# Mutating a nanobody against a Desulfotignum response regulator

The target is a response regulator receiver domain-containing protein from Desulfotignum.

Target sequence: MIYAVLAAKDKQTFEKMAGVLQQSPMDIQWTDTGKSVLERISRAGEKGEKIDLVIMDETLADMTGRELVEQVTMTSPMTSCVAVSTLSADEFHETYEGYGVLMQLPPAPDAESGEKLVAILKKLNLIVI

Starting nanobody, numbered sequentially along the chain: QVQLQESGGGTVQPGGSLKLSCSAAPEIFSRFAIVGWFRQAPGQEREFVAGINLKRDKTYYADSVKGRFTISRDNAMNAVYLQMNSVKAEDTAVYYCAARLKDVEYEDFGQSVYWGQGTQVTVSS

The predicted pose of the binder on its target:
Amino acid sequence: MIYAVLAAKDKQTFEKMAGVLQQSPMDIQWTDTGKSVLERISRAGEKGEKIDLVIMDETLADMTGRELVEQVTMTSPMTSCVAVSTLSADEFHETYEGYGVLMQLPPAPDAESGEKLVAILKKLNLIVI
Amino acid sequence: QVQLQESGGGTVQPGGSLKLSCSAAPEIFSRFAIVGWFRQAPGQEREFVAGINLKRDKTYYADSVKGRFTISRDNAMNAVYLQMNSVKAEDTAVYYCAARLKDVEYEDFGQSVYWGQGTQVTVSS
Repeated sequence: MIYAVLAAKDKQTFEKMAGVLQQSPMDIQWTDTGKSVLERISRAGEKGEKIDLVIMDETLADMTGRELVEQVTMTSPMTSCVAVSTLSADEFHETYEGYGVLMQLPPAPDAESGEKLVAILKKLNLIVI
Repeated sequence: QVQLQESGGGTVQPGGSLKLSCSAAPEIFSRFAIVGWFRQAPGQEREFVAGINLKRDKTYYADSVKGRFTISRDNAMNAVYLQMNSVKAEDTAVYYCAARLKDVEYEDFGQSVYWGQGTQVTVSS
């Protein structure tokens, strides 16, 4: 079971991709703020729970997705991140280098995006099929 | 394969100081993007203490250690340090260093975070 948080101002942003992800053993929670993501990670640690994956939109209600990636990867290194970005592949690599981001997502990620993410999670042995 | 070597743990009096070290072989250390210190007291979950982004030299601290602990790096020694000052009884824990490698394009998908074996810090009254 993968415990994932999807962070976006609008829940619909990830709806198509989430439909694909839910075909895997994954618990998906939604939130619209980076602060809520960080609070969930902190509370999970205190309760012996975990957050395995955070998927964040480029802009959240209280911070950018890039700001959130930095705080998540620094404070919870066992948590993987996937980020939406309009940057070119080269610019994304330079901007996100060192933060442990698994992949870049396009705006309004679709079923293909979900399939690519599942493939990466299988290679990392985070999903048991 | 990847070996993080922690050192510097031990017993220290309240208000005292201690310096922890986390190092790796040069060819391994050069692949680190982020290095952090975590701690675990008995019966508690592992918690974040301090971290450094090696590319930007940007440091982060848990609120409980701000102003007392300093994280730093030494590229010549392929090491990251945690200087612990004004220690309190609540700082008693096993301290772990952890390193996250550069992005997925430069490493095997099977591993992205490496942990040390831990070093005990005891603040004795």

All structures and binding outcomes here are computed predictions, and none has been measured.

Design 1. Is the Phe109Trp variant a poorer binder than the starting nanobody?

Result: No, it is predicted to be equivalent, so the start remains the running best. In CDR3, Phe109 only grazes target Leu124, whereas the larger tryptophan rests against target Gly100. The new contact brings no evident advantage.

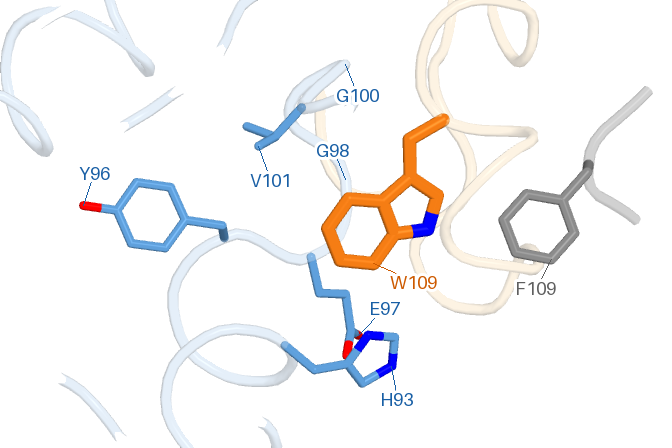
Phe109Trp near target His93, Gly100 and Val101, with the old binder laid onto the new pose, the old side chain gray, the new one orange and target residues blue. These views use one predicted model apiece and draw its polar contacts as dashes; a bond that most other predictions lack is treated as absent in the text.

Design 2. Does Lys102Tyr sacrifice binding strength?

Result: Yes, predicted strength is sacrificed, and Lys102 stays. This CDR3 lysine makes only slight contact with target Glu97, yet with tyrosine the complex cannot be modelled reliably. A flexible, positive side chain may suit this acidic neighbor better than a bulky ring.

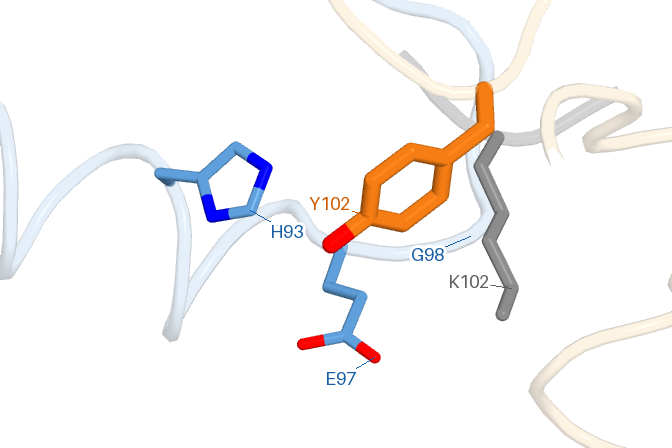
Lys102Tyr with target His93, Glu97 and Gly98.

Design 3. Would you expect Asp103Gly to loosen the nanobody's hold?

Result: No, the modelled hold is about the same, and the mutation is not kept. Asp103 in CDR3 hydrogen-bonds to target His93, while glycine makes no lasting contact. That bond appears dispensable.

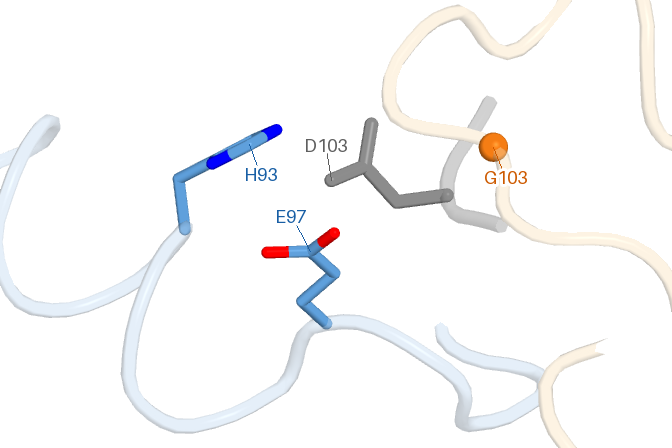
Asp103Gly with target His93 and Glu97.

Design 4. Suppose Tyr60Arg is introduced. What happens to binding?

Result: Little change is predicted, so Tyr60 stays. This CDR2 tyrosine hydrogen-bonds to target Glu70 and lies against it and Met74. Arginine bonds to target Gln71 instead and still touches Met74, while binder Lys102 gains contact with target Glu97. Either side chain seems able to combine a polar bond with packing on the methionine.

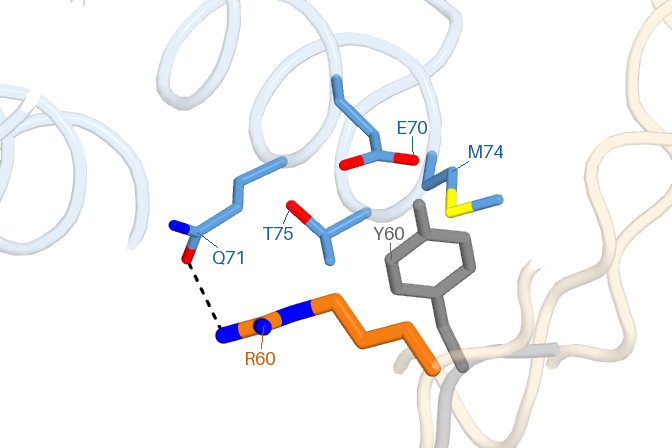
Tyr60Arg with target Glu70, Gln71, Met74 and Thr75.

Design 5. Does binding rise after Val113Ala?

Result: No, predicted binding falls, and Val113 stays. The CDR3 valine sits against Pro77 and Met78 in a target loop, and the alanine variant has no dependable placement on the target. Trimming the side chain probably removes useful hydrophobic packing.

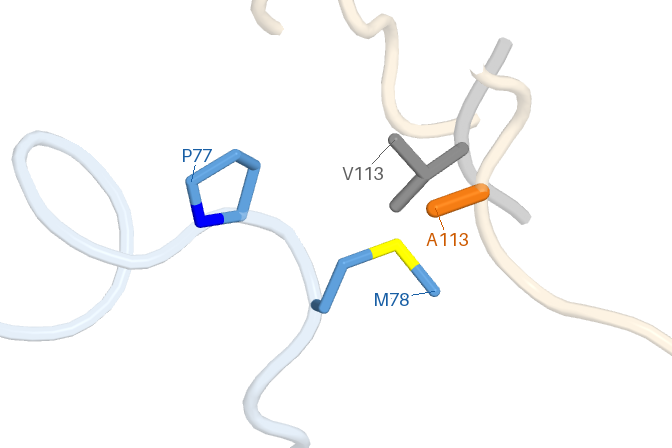
Val113Ala with target Pro77 and Met78.

Design 6. Would the Lys58Ser variant bind less well than the running best?

Result: No, it is expected to bind about as well, and it is not carried forward. Lys58 in CDR2 brushes target Glu70, whereas serine hydrogen-bonds to it. Binder Lys102 also gains contact with target Glu97. The new bond may merely compensate for losing a positive charge near Glu70.

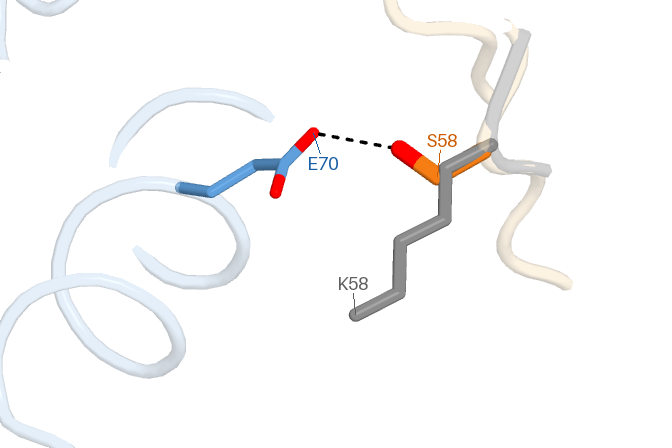
Lys58Ser beside target Glu70, with the old binder laid onto the new pose.

Design 7. Is the Gly51Thr variant a poorer binder than the running best?

Result: No, it is predicted to be a better binder and becomes the running best. Gly51 in CDR2 hardly reaches Met74 on a target helix, but threonine packs against that residue and hydrogen-bonds to its backbone. Binder Asn53 also gains packing on Met74 and a bond to the backbone of target Gly98. Threonine's methyl and hydroxyl groups seem to suit this spot, outweighing losses that include contacts from binder framework residues Phe38 and Phe48.

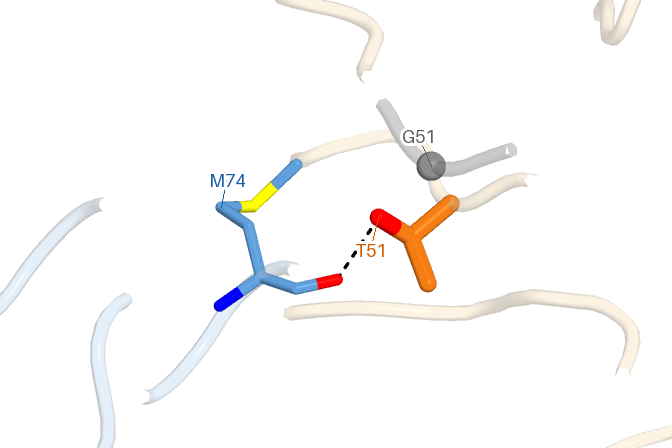
Gly51Thr with target Met74.

Design 8. Does Arg56Pro sacrifice binding strength?

Result: Yes, computed strength drops, and Arg56 stays. Although close to the like charge of target Arg66, this CDR2 arginine hydrogen-bonds to the target backbone at Glu94, Thr95 and Glu97 and leans on Tyr99. Proline keeps none of this, and binder Lys55 loses its salt bridge to target Glu97. The arginine's network is apparently worth more than relief from repulsion, and proline may also distort the loop.

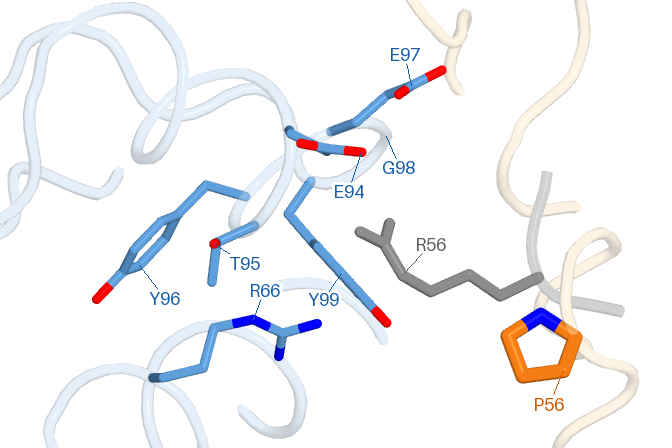
Arg56Pro with target Arg66, Glu94, Thr95, Glu97 and Tyr99.

Design 9. Would you expect Glu105Lys to loosen the nanobody's hold?

Result: No, the predicted hold is essentially unchanged, and Glu105 stays. Neither residue at this CDR3 position touches the target consistently, which probably explains why reversing the charge is tolerated. Binder Asn53 loses its bond to the backbone of target Gly98 without evident cost.

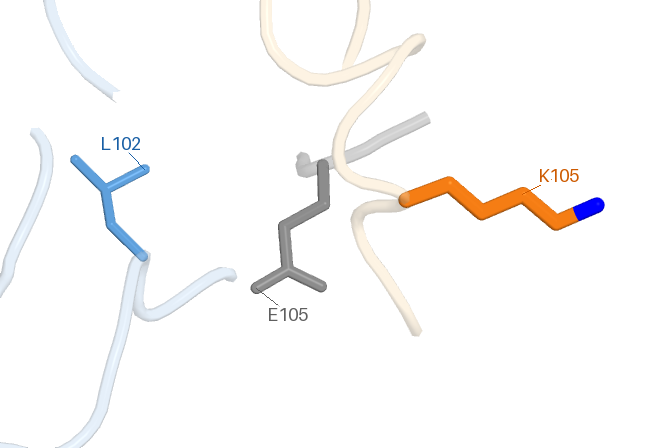
Glu105Lys with target Leu102.

Design 10. Suppose Gly110Gln is introduced. What happens to binding?

Result: It is predicted to improve, and Gln110 joins Thr51 in the running best. Gly110 in CDR3 skims target Leu124, whereas Gln110 hydrogen-bonds through its own backbone to target Asn125. Binder Ala33 gains packing on target Tyr99, as does binder Thr51 on target Pro77. Since the bond does not use the new side chain, the benefit may come from steadying the loop.

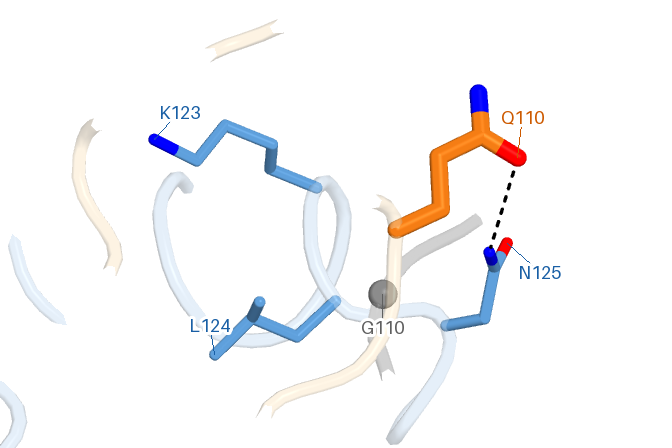
Gly110Gln with target Lys123, Leu124 and Asn125.

Design 11. Does binding rise after Phe109Trp, now that Thr51 and Gln110 are present?

Result: No, predicted binding falls, and Phe109 stays. Its light touch on target Leu124 gives way to no stable contact, and neighboring Gln110 loses its bond to target Asn125. Binder Ala33 and Thr51 lose the packing gained in design 10, although binder Arg100 and Trp115 gain contact with target Pro77. The larger ring, neutral in the starting nanobody, may disturb the present arrangement.

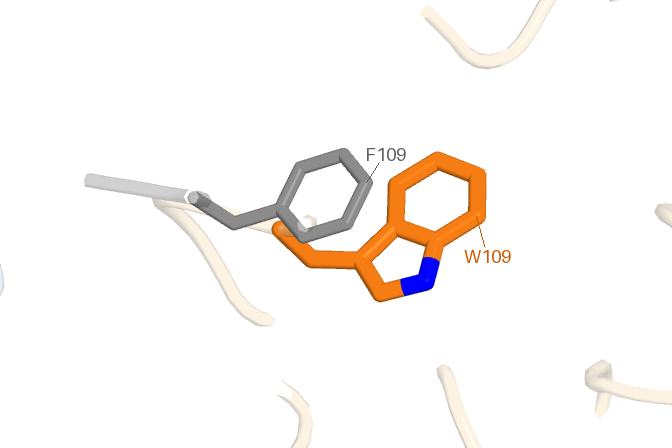
Phe109Trp, with no target residue close enough to draw.

Design 12. Would the Leu101Gly variant bind less well than the running best?

Result: Yes, it is expected to bind less well, so Leu101 stays. Both residues at this CDR3 position only graze the target around Gly100. Binder Lys55 loses its hydrogen bond and salt bridge with target Glu94, but binder Lys102 gains backbone bonds and binder Asp108 pairs with target Lys123. These mixed changes do not clearly explain the decline; glycine may leave the loop too flexible.

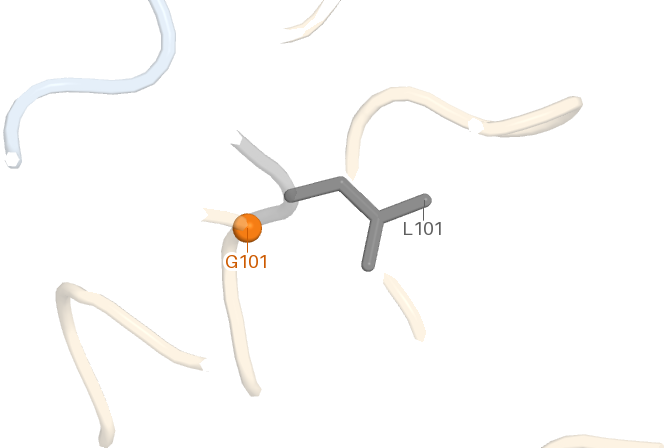
Leu101Gly, with no target residue near enough to show.

Design 13. Is the Ser112Arg variant a poorer binder than the running best?

Result: No, it is modelled as equivalent and is not kept. Ser112 in CDR3 lightly touches target Ser80, Leu102 and Leu124, while arginine hydrogen-bonds to Ser80. Binder Arg100 gains contacts as binder Ala33 and Thr51 lose some packing, so the changes may cancel.

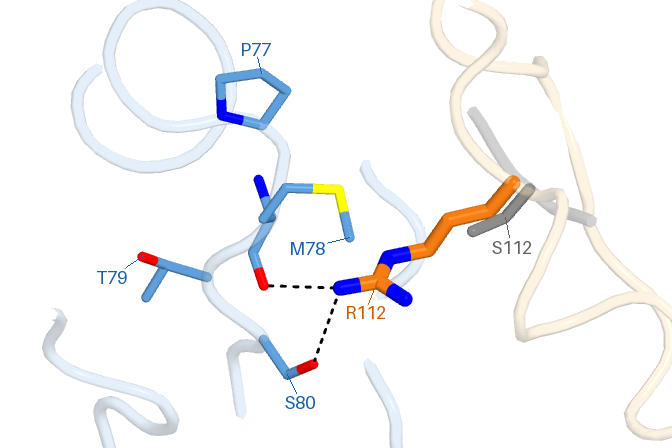
Ser112Arg near target Pro77, Met78, Thr79 and Ser80, with the old binder laid onto the new pose.

Design 14. Does Ala33Gly sacrifice binding strength?

Result: No, predicted strength improves, and Gly33 enters the running best. Ala33 in CDR1 rests on target Gly98 and Tyr99, whereas glycine scarcely meets Gly98. However, binder Arg56 gains bonds to the target backbone at Glu94 and Glu97, and binder Arg100 packs against target Pro77. Removing the methyl group may let the other loops settle better, even though binder Lys55 lets go of Glu94.

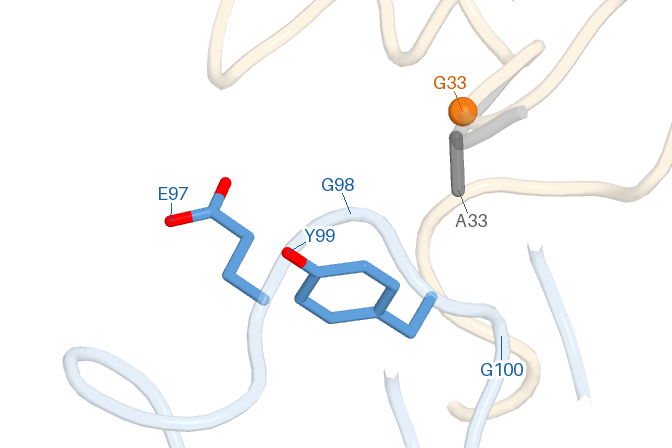
Ala33Gly with target Glu97, Gly98, Tyr99 and Gly100.

Design 15. Would you expect Ser112Val to loosen the nanobody's hold?

Result: No, the predicted hold tightens, and Val112 is kept. Serine only brushes target Ser80 and Leu124, while valine packs against Leu124. Binder Arg100 gains contact with target Ser80 and trades a bond to the target backbone at Thr79 for one at Tyr99. Binder Gln110 loses its bond to target Asn125, so that bond seems inessential. Given arginine's neutral result at 112, a compact hydrophobic side chain probably suits the target leucine better than a polar one.

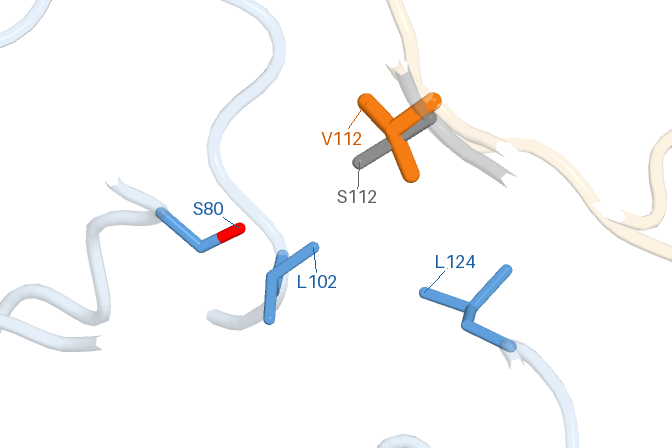
Ser112Val with target Ser80, Leu102 and Leu124.

The best design overall is Ala33Gly/Gly51Thr/Gly110Gln/Ser112Val, which has a confidently modelled interface and is predicted to bind far better than the start.

Final sequence: QVQLQESGGGTVQPGGSLKLSCSAAPEIFSRFGIVGWFRQAPGQEREFVATINLKRDKTYYADSVKGRFTISRDNAMNAVYLQMNSVKAEDTAVYYCAARLKDVEYEDFQQVVYWGQGTQVTVSS

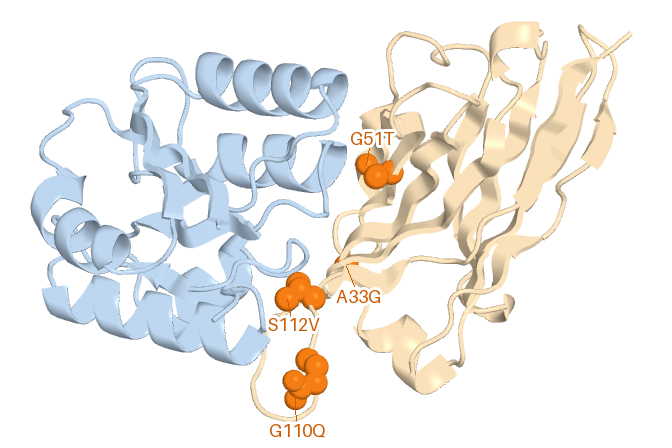
The final complex, with the target pale blue, the binder pale orange and the side chains that differ from the start as orange spheres.

Against this target, the predictions favor covering its Glu70 to Met78 stretch with nonpolar surface and well-placed hydroxyls. Binder Ile34, Thr51, Asn53 and Tyr60 gather around target Met74, while framework aromatics Phe38, Phe48 and Trp115 cover target Thr75, Pro77 and Met78. Along the target's Glu94 to Gly100 stretch, they favor partners for its backbone, supplied by binder Asn53, Arg56, Arg100 and the main chain at 101 and 102, with binder Lys55 pairing with target Glu97. Target Leu124 is met by compact hydrophobic residues, binder Val104 and Val112.

Within the binder, the predictions also favor glycine at 33 and glutamine at 110, possibly for their effects on loop shape. They disfavor proline at 56, glycine at 101, tyrosine at 102, alanine at 113 and, once Thr51 and Gln110 are present, tryptophan at 109.